# Fitting a minibinder to 2,3-dihydroxybenzoate-2,3-dehydrogenase

The surface this binder covers is a largely hydrophobic stretch of β-sheet, bordered by helices and loops, on a 2,3-dihydroxybenzoate-2,3-dehydrogenase from Gammaproteobacteria. The 71-residue minibinder pairs a strand with the edge of that sheet and lays its first helix across the face. None of these binders has been made or assayed, so every structure and binding effect here is a prediction.

Target sequence: MDVADAAQVAQVCQRLLAETERLDVLVNAAGILRMGATDQLSKEDWQQTFAVNVGGAFNLFQQTMNQFRRQRGGAIVTVASDAAHTPRIGMSAYGASKAALKSLALSVGLELAGSGVRCNVVSPGSTDTDMQRTLWVSDDAEEQRIRGFWRAV

Starting binder: SNSNAKILLFPYDLTDPDQVEGLAKALKMLAKELGISDEAIKAVIKNIYDGVKDDPEQLKGFYEMIEKLGQ

The two are predicted to dock like this:
Amino acid sequence: MDVADAAQVAQVCQRLLAETERLDVLVNAAGILRMGATDQLSKEDWQQTFAVNVGGAFNLFQQTMNQFRRQRGGAIVTVASDAAHTPRIGMSAYGASKAALKSLALSVGLELAGSGVRCNVVSPGSTDTDMQRTLWVSDDAEEQRIRGFWRAV
Amino acid sequence: SNSNAKILLFPYDLTDPDQVEGLAKALKMLAKELGISDEAIKAVIKNIYDGVKDDPEQLKGFYEMIEKLGQ
């Protein structure tokens, strides 16, 4: 499924939700990485990065938030990145998109808070998101060291 | 899809190290913080494996995810 395609997301989600009376957990790990210096990155790579990493999450939230509200419970886990916080050469679009994703996921969490729905953001290699970390992630040390060494390989 | 699984996992690329670590952290959270049963977690892991078992690059990421999950 292409999460950037809102029609595909709607079709898949409608089929899945018709087969179940309850959705206990939604995990969104969607993401693409397009490398490039900011002044050399193509417009297509920039647009596709945001379409997948932000637009995909938006499409998933639009198709699932009402189900979570109706059932008054469940959890949403969104996989962001410490690239939103720790800049790296060639990752400006990715980092910007993951910062936008975190902001979107936190807003959805606020909108669902009165319904008993838990919304969490997990940021590999990051400690910059205290609110979701305080409630849902107990092992902060594992997040912090991943970012520094992915490039070595 | 399995309507009785009650878990919806969307989508992943296990050649991306952030997604490998992110999924491992998400699965730990489901088990330890959100009280999702071991059977449901194993079903999710099997679903991921079945989706990637024929792609060597993705399968490498899957085993890295499992290793991190065991930590």

Each candidate is compared with the parent sequence, meaning the best design so far. Edits always refer to the binder.

## The first helix and the start of the strand

With p.Lys28Leu, predicted affinity is about the same, and the parent sequence stays. Neither lysine nor leucine makes a lasting target contact from this position in the first helix, which may be why removing the charge matters little.

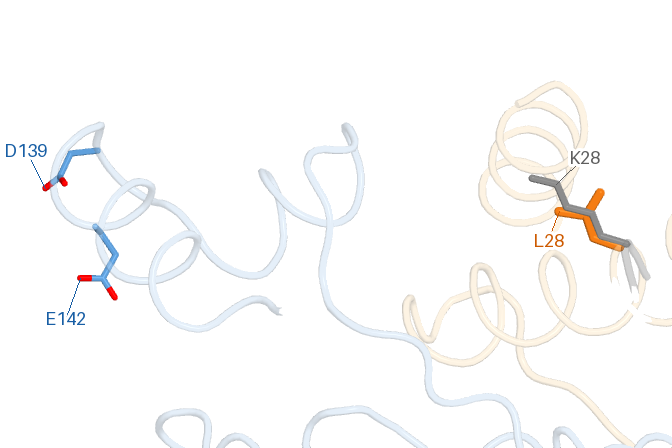
The p.Lys28Leu edit, with the old side chain in gray, the new one in orange, and target Asp139 and Glu142 in blue. Dashes in these pictures mark polar contacts in a single prediction; only those that persist from model to model count as bonds in the text.

The pair p.Lys6Leu + p.Leu34Ile also leaves predicted affinity essentially unchanged and is dropped. On the binder's strand, Leu6 keeps the backbone hydrogen bonds to target Asp24 and Val25 and adds packing against target Thr20 and Leu23. In the helix, position 34 trades target Arg118 for Ala75.

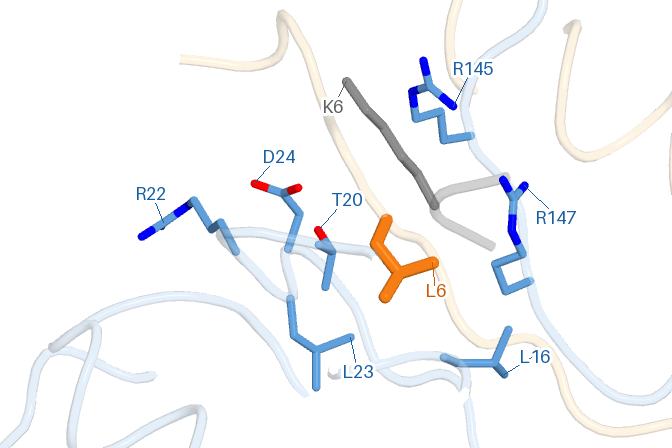
The p.Lys6Leu edit, with target Thr20, Leu23 and Asp24.

The p.Lys25Met candidate is predicted to bind much more tightly and becomes the parent sequence. Lysine at this helix position rests against target Val122 alone, whereas methionine also reaches Ser123 and Pro124. Its flexible, uncharged side chain probably suits this mostly nonpolar patch, where partly burying a lysine's charge would be costly.

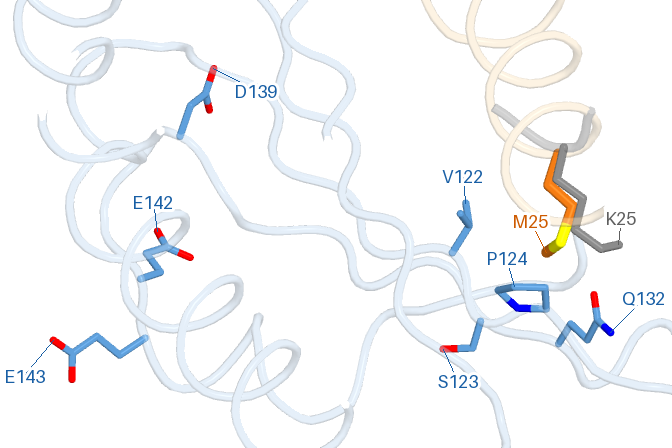
The p.Lys25Met edit, with target Val122, Ser123 and Pro124.

With p.Ala5Met, predicted affinity holds roughly level, so alanine stays. Just before the binder's strand, methionine turns a glancing contact with target Asp24 into packing, but a charged aspartate presumably offers little hydrophobic reward.

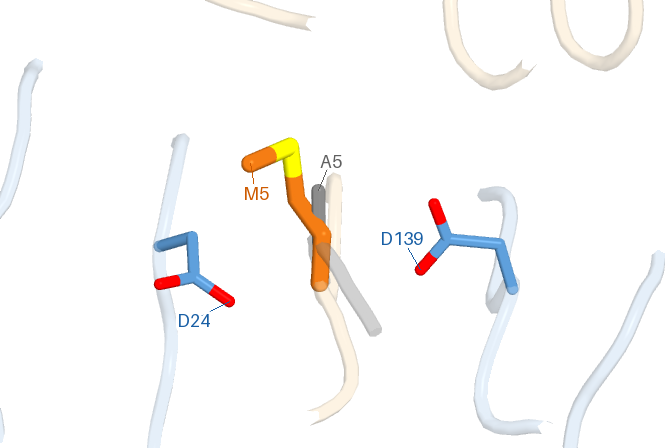
The p.Ala5Met edit near target Asp24, with the old binder laid onto the new pose.

The candidate carrying p.Gln19His + p.Gly22Ala is predicted to bind much more weakly. In the parent sequence's helix, Gln19 hydrogen-bonds to the backbone of target Gly31, and Gly22 grazes target Val79, Val122 and Pro124. The edited binder cannot be placed reliably, so its contacts are unknown. Histidine might lose the bond, or alanine's methyl group might crowd a close approach.

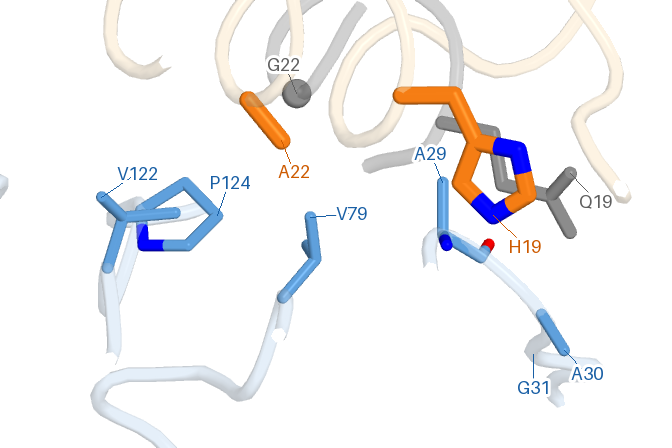
The p.Gln19His + p.Gly22Ala edits, with target Gly31, Val79, Val122 and Pro124.

## The helix around target Arg118

Predicted affinity hardly moves with p.Leu34Tyr, and the edit is set aside. Tyrosine keeps leucine's contacts with target Ala75 and Arg118, reaches Val77 and hydrogen-bonds to Asn120. The pose also shifts, and the added contacts bring no clear net benefit.

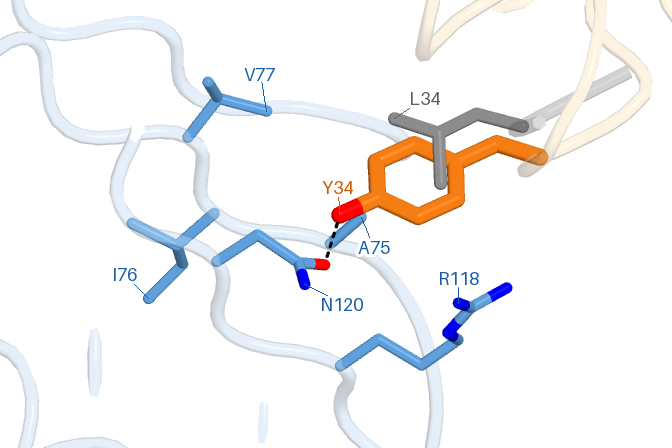
The p.Leu34Tyr edit, with target Ala75, Val77, Arg118 and Asn120.

With p.Lys6Leu + p.Leu34Asn, predicted affinity decreases. Binder Leu6 again meets target Thr20 and Leu23, while the polar Asn34 loses target Ala75 and only brushes Arg118. Because Leu6 is tolerated in the earlier pairing, lost packing at position 34 is the likelier cause, though it is not isolated. A new salt bridge from binder Glu33 to target Arg118 does not rescue the candidate.

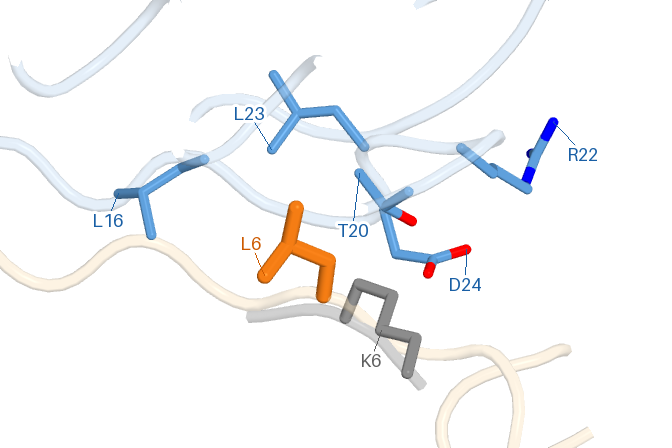
The p.Lys6Leu edit, with target Leu16, Thr20, Leu23 and Asp24.

The p.Leu23Tyr + p.Glu33Asp candidate is predicted to bind more weakly. Binder Tyr23 adds target Val27 to leucine's contact with Ala29, while the shorter Asp33 gives up a faint contact with target Arg118. The pose shifts, perhaps to accommodate the ring, but either edit could be responsible.

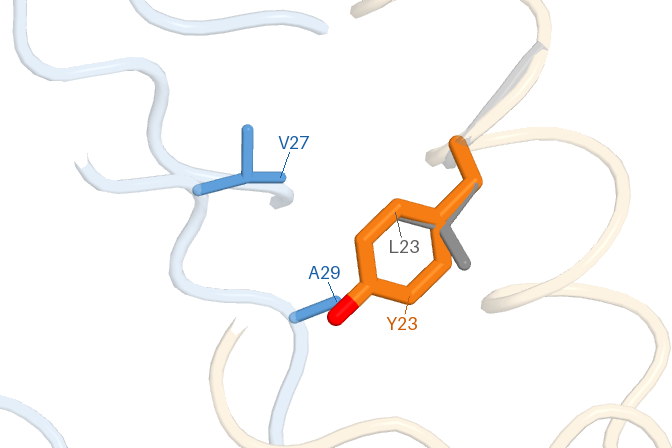
The p.Leu23Tyr edit beside target Val27 and Ala29, with the old binder laid onto the new pose.

## Both faces of the sheet edge

Predicted affinity increases with p.Leu8Met + p.Tyr12Gln, and both edits enter the parent sequence. Binder Met8 preserves the backbone pairing with target Val25 and Val27, while its side-chain contacts move from target Leu26 to Leu16 and Leu23. In the following loop, Tyr12 only skims target Ala29, whereas Gln12 hydrogen-bonds to the backbone of target Met1 and lies against Val3 and Ala30. Binder Asp16 also gains a hydrogen bond to target Tyr94. Either edit, or both, could supply the gain.

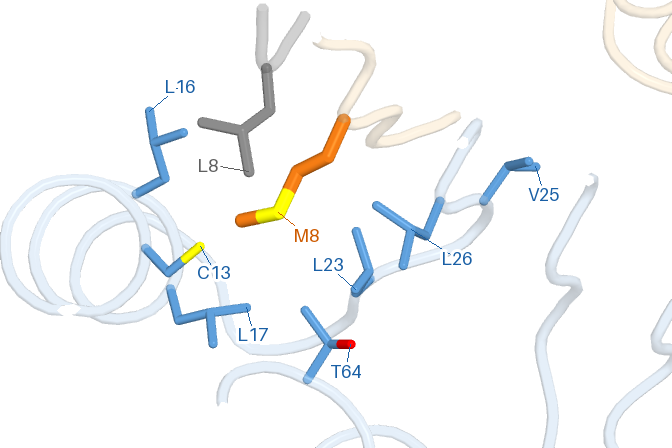
The p.Leu8Met edit, with target Leu16, Leu23 and Leu26.

With p.Leu23Phe + p.Leu59Gly, predicted affinity decreases sharply. Binder Phe23 touches target Ala29 just as leucine does, and position 59, in the third helix, has no stable target contact in either form. Binder Met29 loses target Val122, but the contacts explain little. Glycine may destabilize the binder's fold, or the ring may fit poorly.

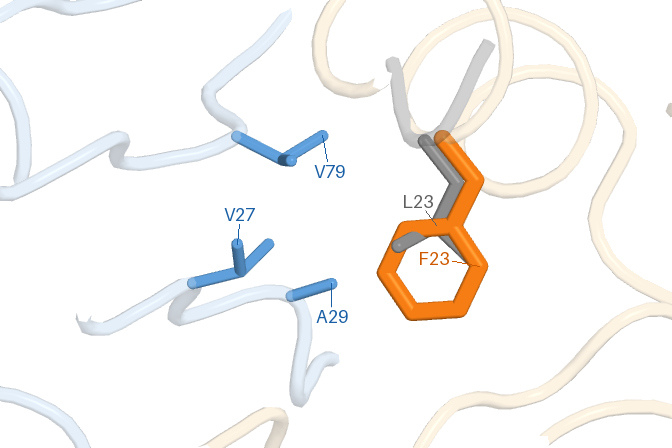
The p.Leu23Phe edit, with target Val27, Ala29 and Val79.

The p.Met8Ile + p.Glu64Asp candidate is predicted to bind more weakly. Binder Ile8 retains methionine's contacts and adds target Leu26, while position 64 in the third helix stays off the interface. Binder Gln12 loses its packing with target Val3. Branched isoleucine may adapt less well than methionine, or aspartate may weaken the helix.

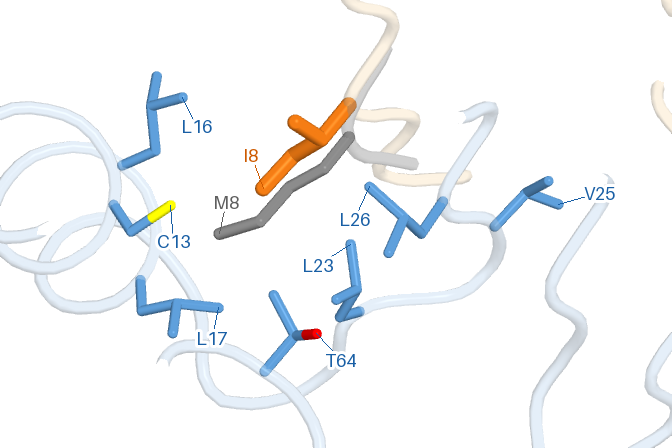
The p.Met8Ile edit, with target Leu16, Leu23 and Leu26.

## The connecting loop and the helix beside target Pro124

The small loop edit p.Thr15Ser decreases predicted affinity. Neither side chain holds a target contact, yet the pose shifts: binder Asp16 loses its bond to target Tyr94, and binder Gln12 and Leu23 lose packing. Threonine may help shape the loop that positions these residues.

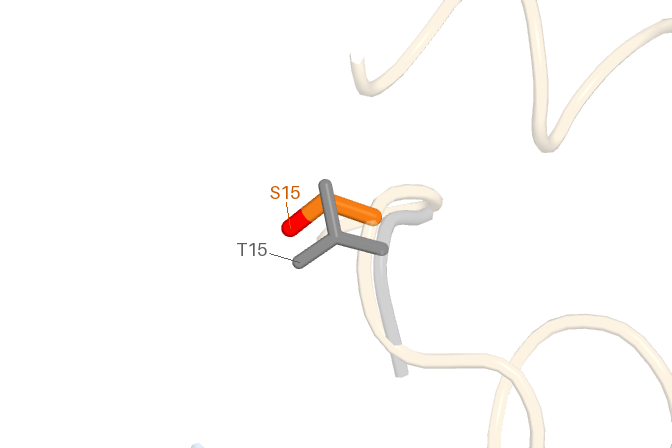
The p.Thr15Ser edit, with the old binder laid onto the new pose and no target residue close enough to draw.

With p.Pro17Val, the binder is predicted to bind more weakly. This position does not engage the target before or after, but the binder's Asp16 bond to target Tyr94 and Gln12 packing with target Val3 again disappear. Proline's rigid ring plausibly sets the geometry at the start of the helix.

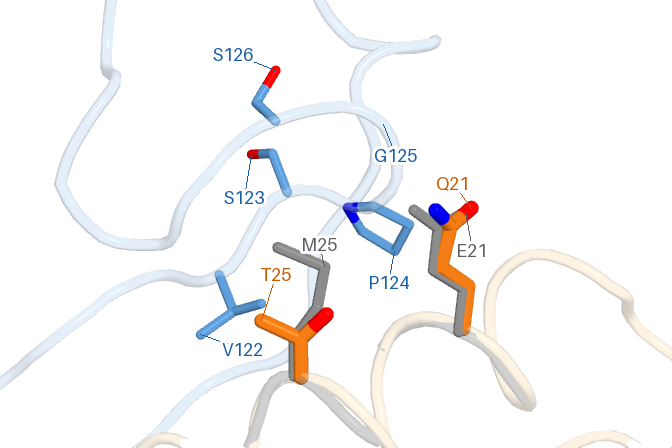
The p.Pro17Val edit, with the old binder laid onto the new pose and no target residue within drawing range.

Predicted affinity decreases with p.Glu21Gln + p.Met25Thr. Binder Gln21 still meets target Pro124 but lacks glutamate's hydrogen bonds to the Gly125 and Ser126 backbone and the Ser126 side chain. The shorter Thr25 reaches only target Val122. Both edits reduce contact with the same target loop, so their effects cannot be separated.

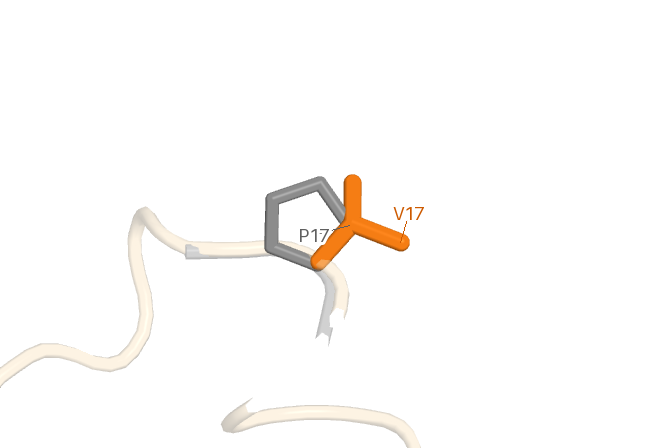
The p.Glu21Gln + p.Met25Thr edits, with target Val122 through Ser126.

## The strand and helix along the sheet

The p.Pro11Ile + p.Met29Leu candidate is predicted to bind more tightly and becomes the parent sequence. In the binder's loop, Ile11 grazes target Ala29, as proline does, and also Ala30. In the helix, Leu29 keeps target Asn120 but gives up Val77 and Val122, so the local contacts do not explain the gain. Elsewhere, binder Phe10, Gln12 and Gln19 gain hydrogen bonds to target Ala29, Val3 and Lys98, respectively. Removing proline may let the backbone settle, though neither edit is tested alone.

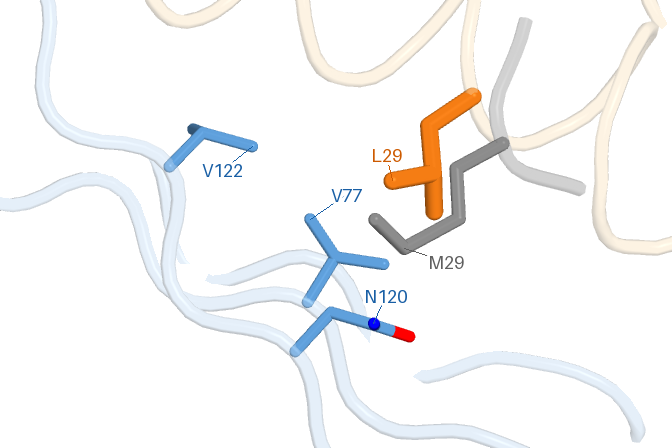
The p.Met29Leu edit, with target Val77, Asn120 and Val122.

With p.Glu33Asp + p.Lys68Tyr, predicted affinity is about the same, and neither edit is kept. Binder position 33 now bonds to target Arg118 through its backbone, which aspartate can do too. Position 68, in the third helix, forms no persistent contact either way.

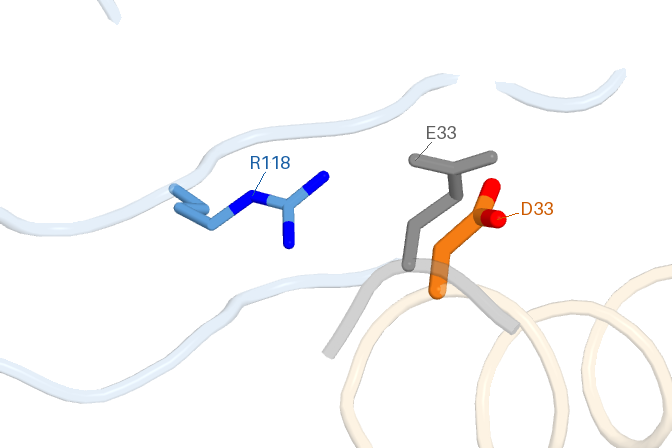
The p.Glu33Asp edit, with target Arg118.

The p.Phe10Trp + p.Leu30Lys candidate is predicted to bind far more weakly. Binder Trp10 keeps the strand pairing and exchanges target Leu26 for Val9, Val12 and Cys13. Binder Lys30 abandons leucine's packing with target Val25 and Val27 for Ala75, Val77 and a bond to Asn120, bringing its positive charge close to Arg118. Binder Glu33 and Leu34 both lose their hold on that arginine. Repulsion and lost hydrophobic packing are plausible causes, although the larger tryptophan may contribute.

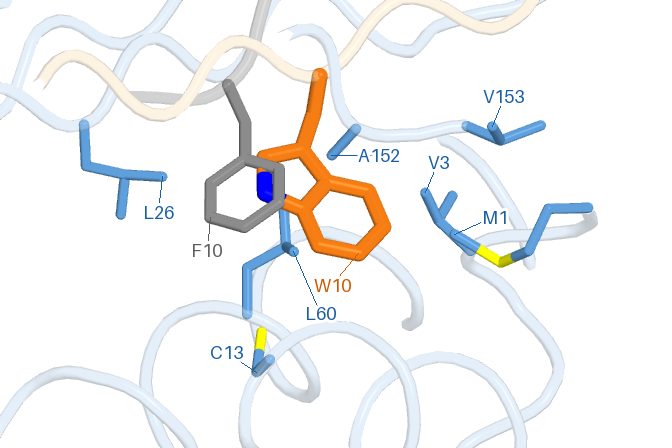
The p.Phe10Trp edit, with target Met1, Val3, Cys13, Leu26 and Leu60.

## The whole interface

The best design carries p.Leu8Met + p.Pro11Ile + p.Tyr12Gln + p.Lys25Met + p.Met29Leu and is predicted to bind much more tightly than the starting binder, with a confidently modelled interface.

Final binder: SNSNAKIMLFIQDLTDPDQVEGLAMALKLLAKELGISDEAIKAVIKNIYDGVKDDPEQLKGFYEMIEKLGQ

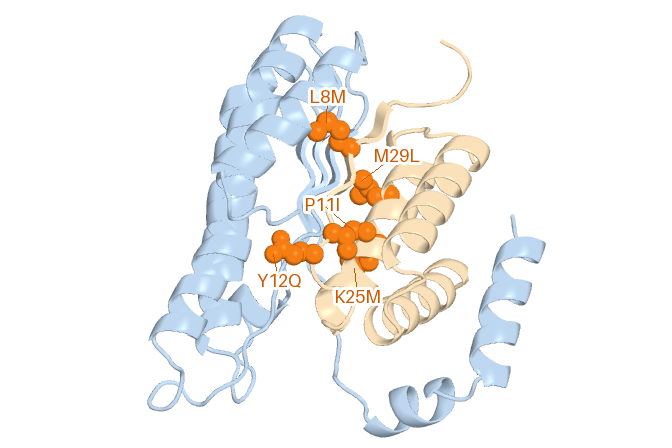
The final complex, with the target in pale blue, the binder in pale orange, and side chains that differ from the start as orange spheres.

The predictions favor a binder strand whose positions 6, 8 and 10 pair with the target backbone between Asp24 and Ala30, with hydrophobic side chains at 8 and 10. Flexible Met8 and hydrogen-bonding Gln12 are favored as a pair, as are Ile11 and Leu29.

In the binder's helix, the clearest preference is for a long, nonpolar methionine at 25, against target Val122 and Pro124. Polar contacts lie nearby: binder Asp18 meets target Ser81, Arg88 and Tyr94, binder Gln19 meets target Ala29 and Lys98, and binder Glu21 meets target Ser126. The predictions also favor keeping leucine at 30, a sizeable hydrophobic or aromatic side chain at 34, and Thr15 and Pro17 as apparent supports for the loop.

The remaining cautions come from paired edits and are less certain. They argue against aromatic rings at binder position 23, a short polar residue at 25 or 34, glycine at 59, replacing Gln19 and Gly22 together, and a positive charge at 30 beside target Arg118.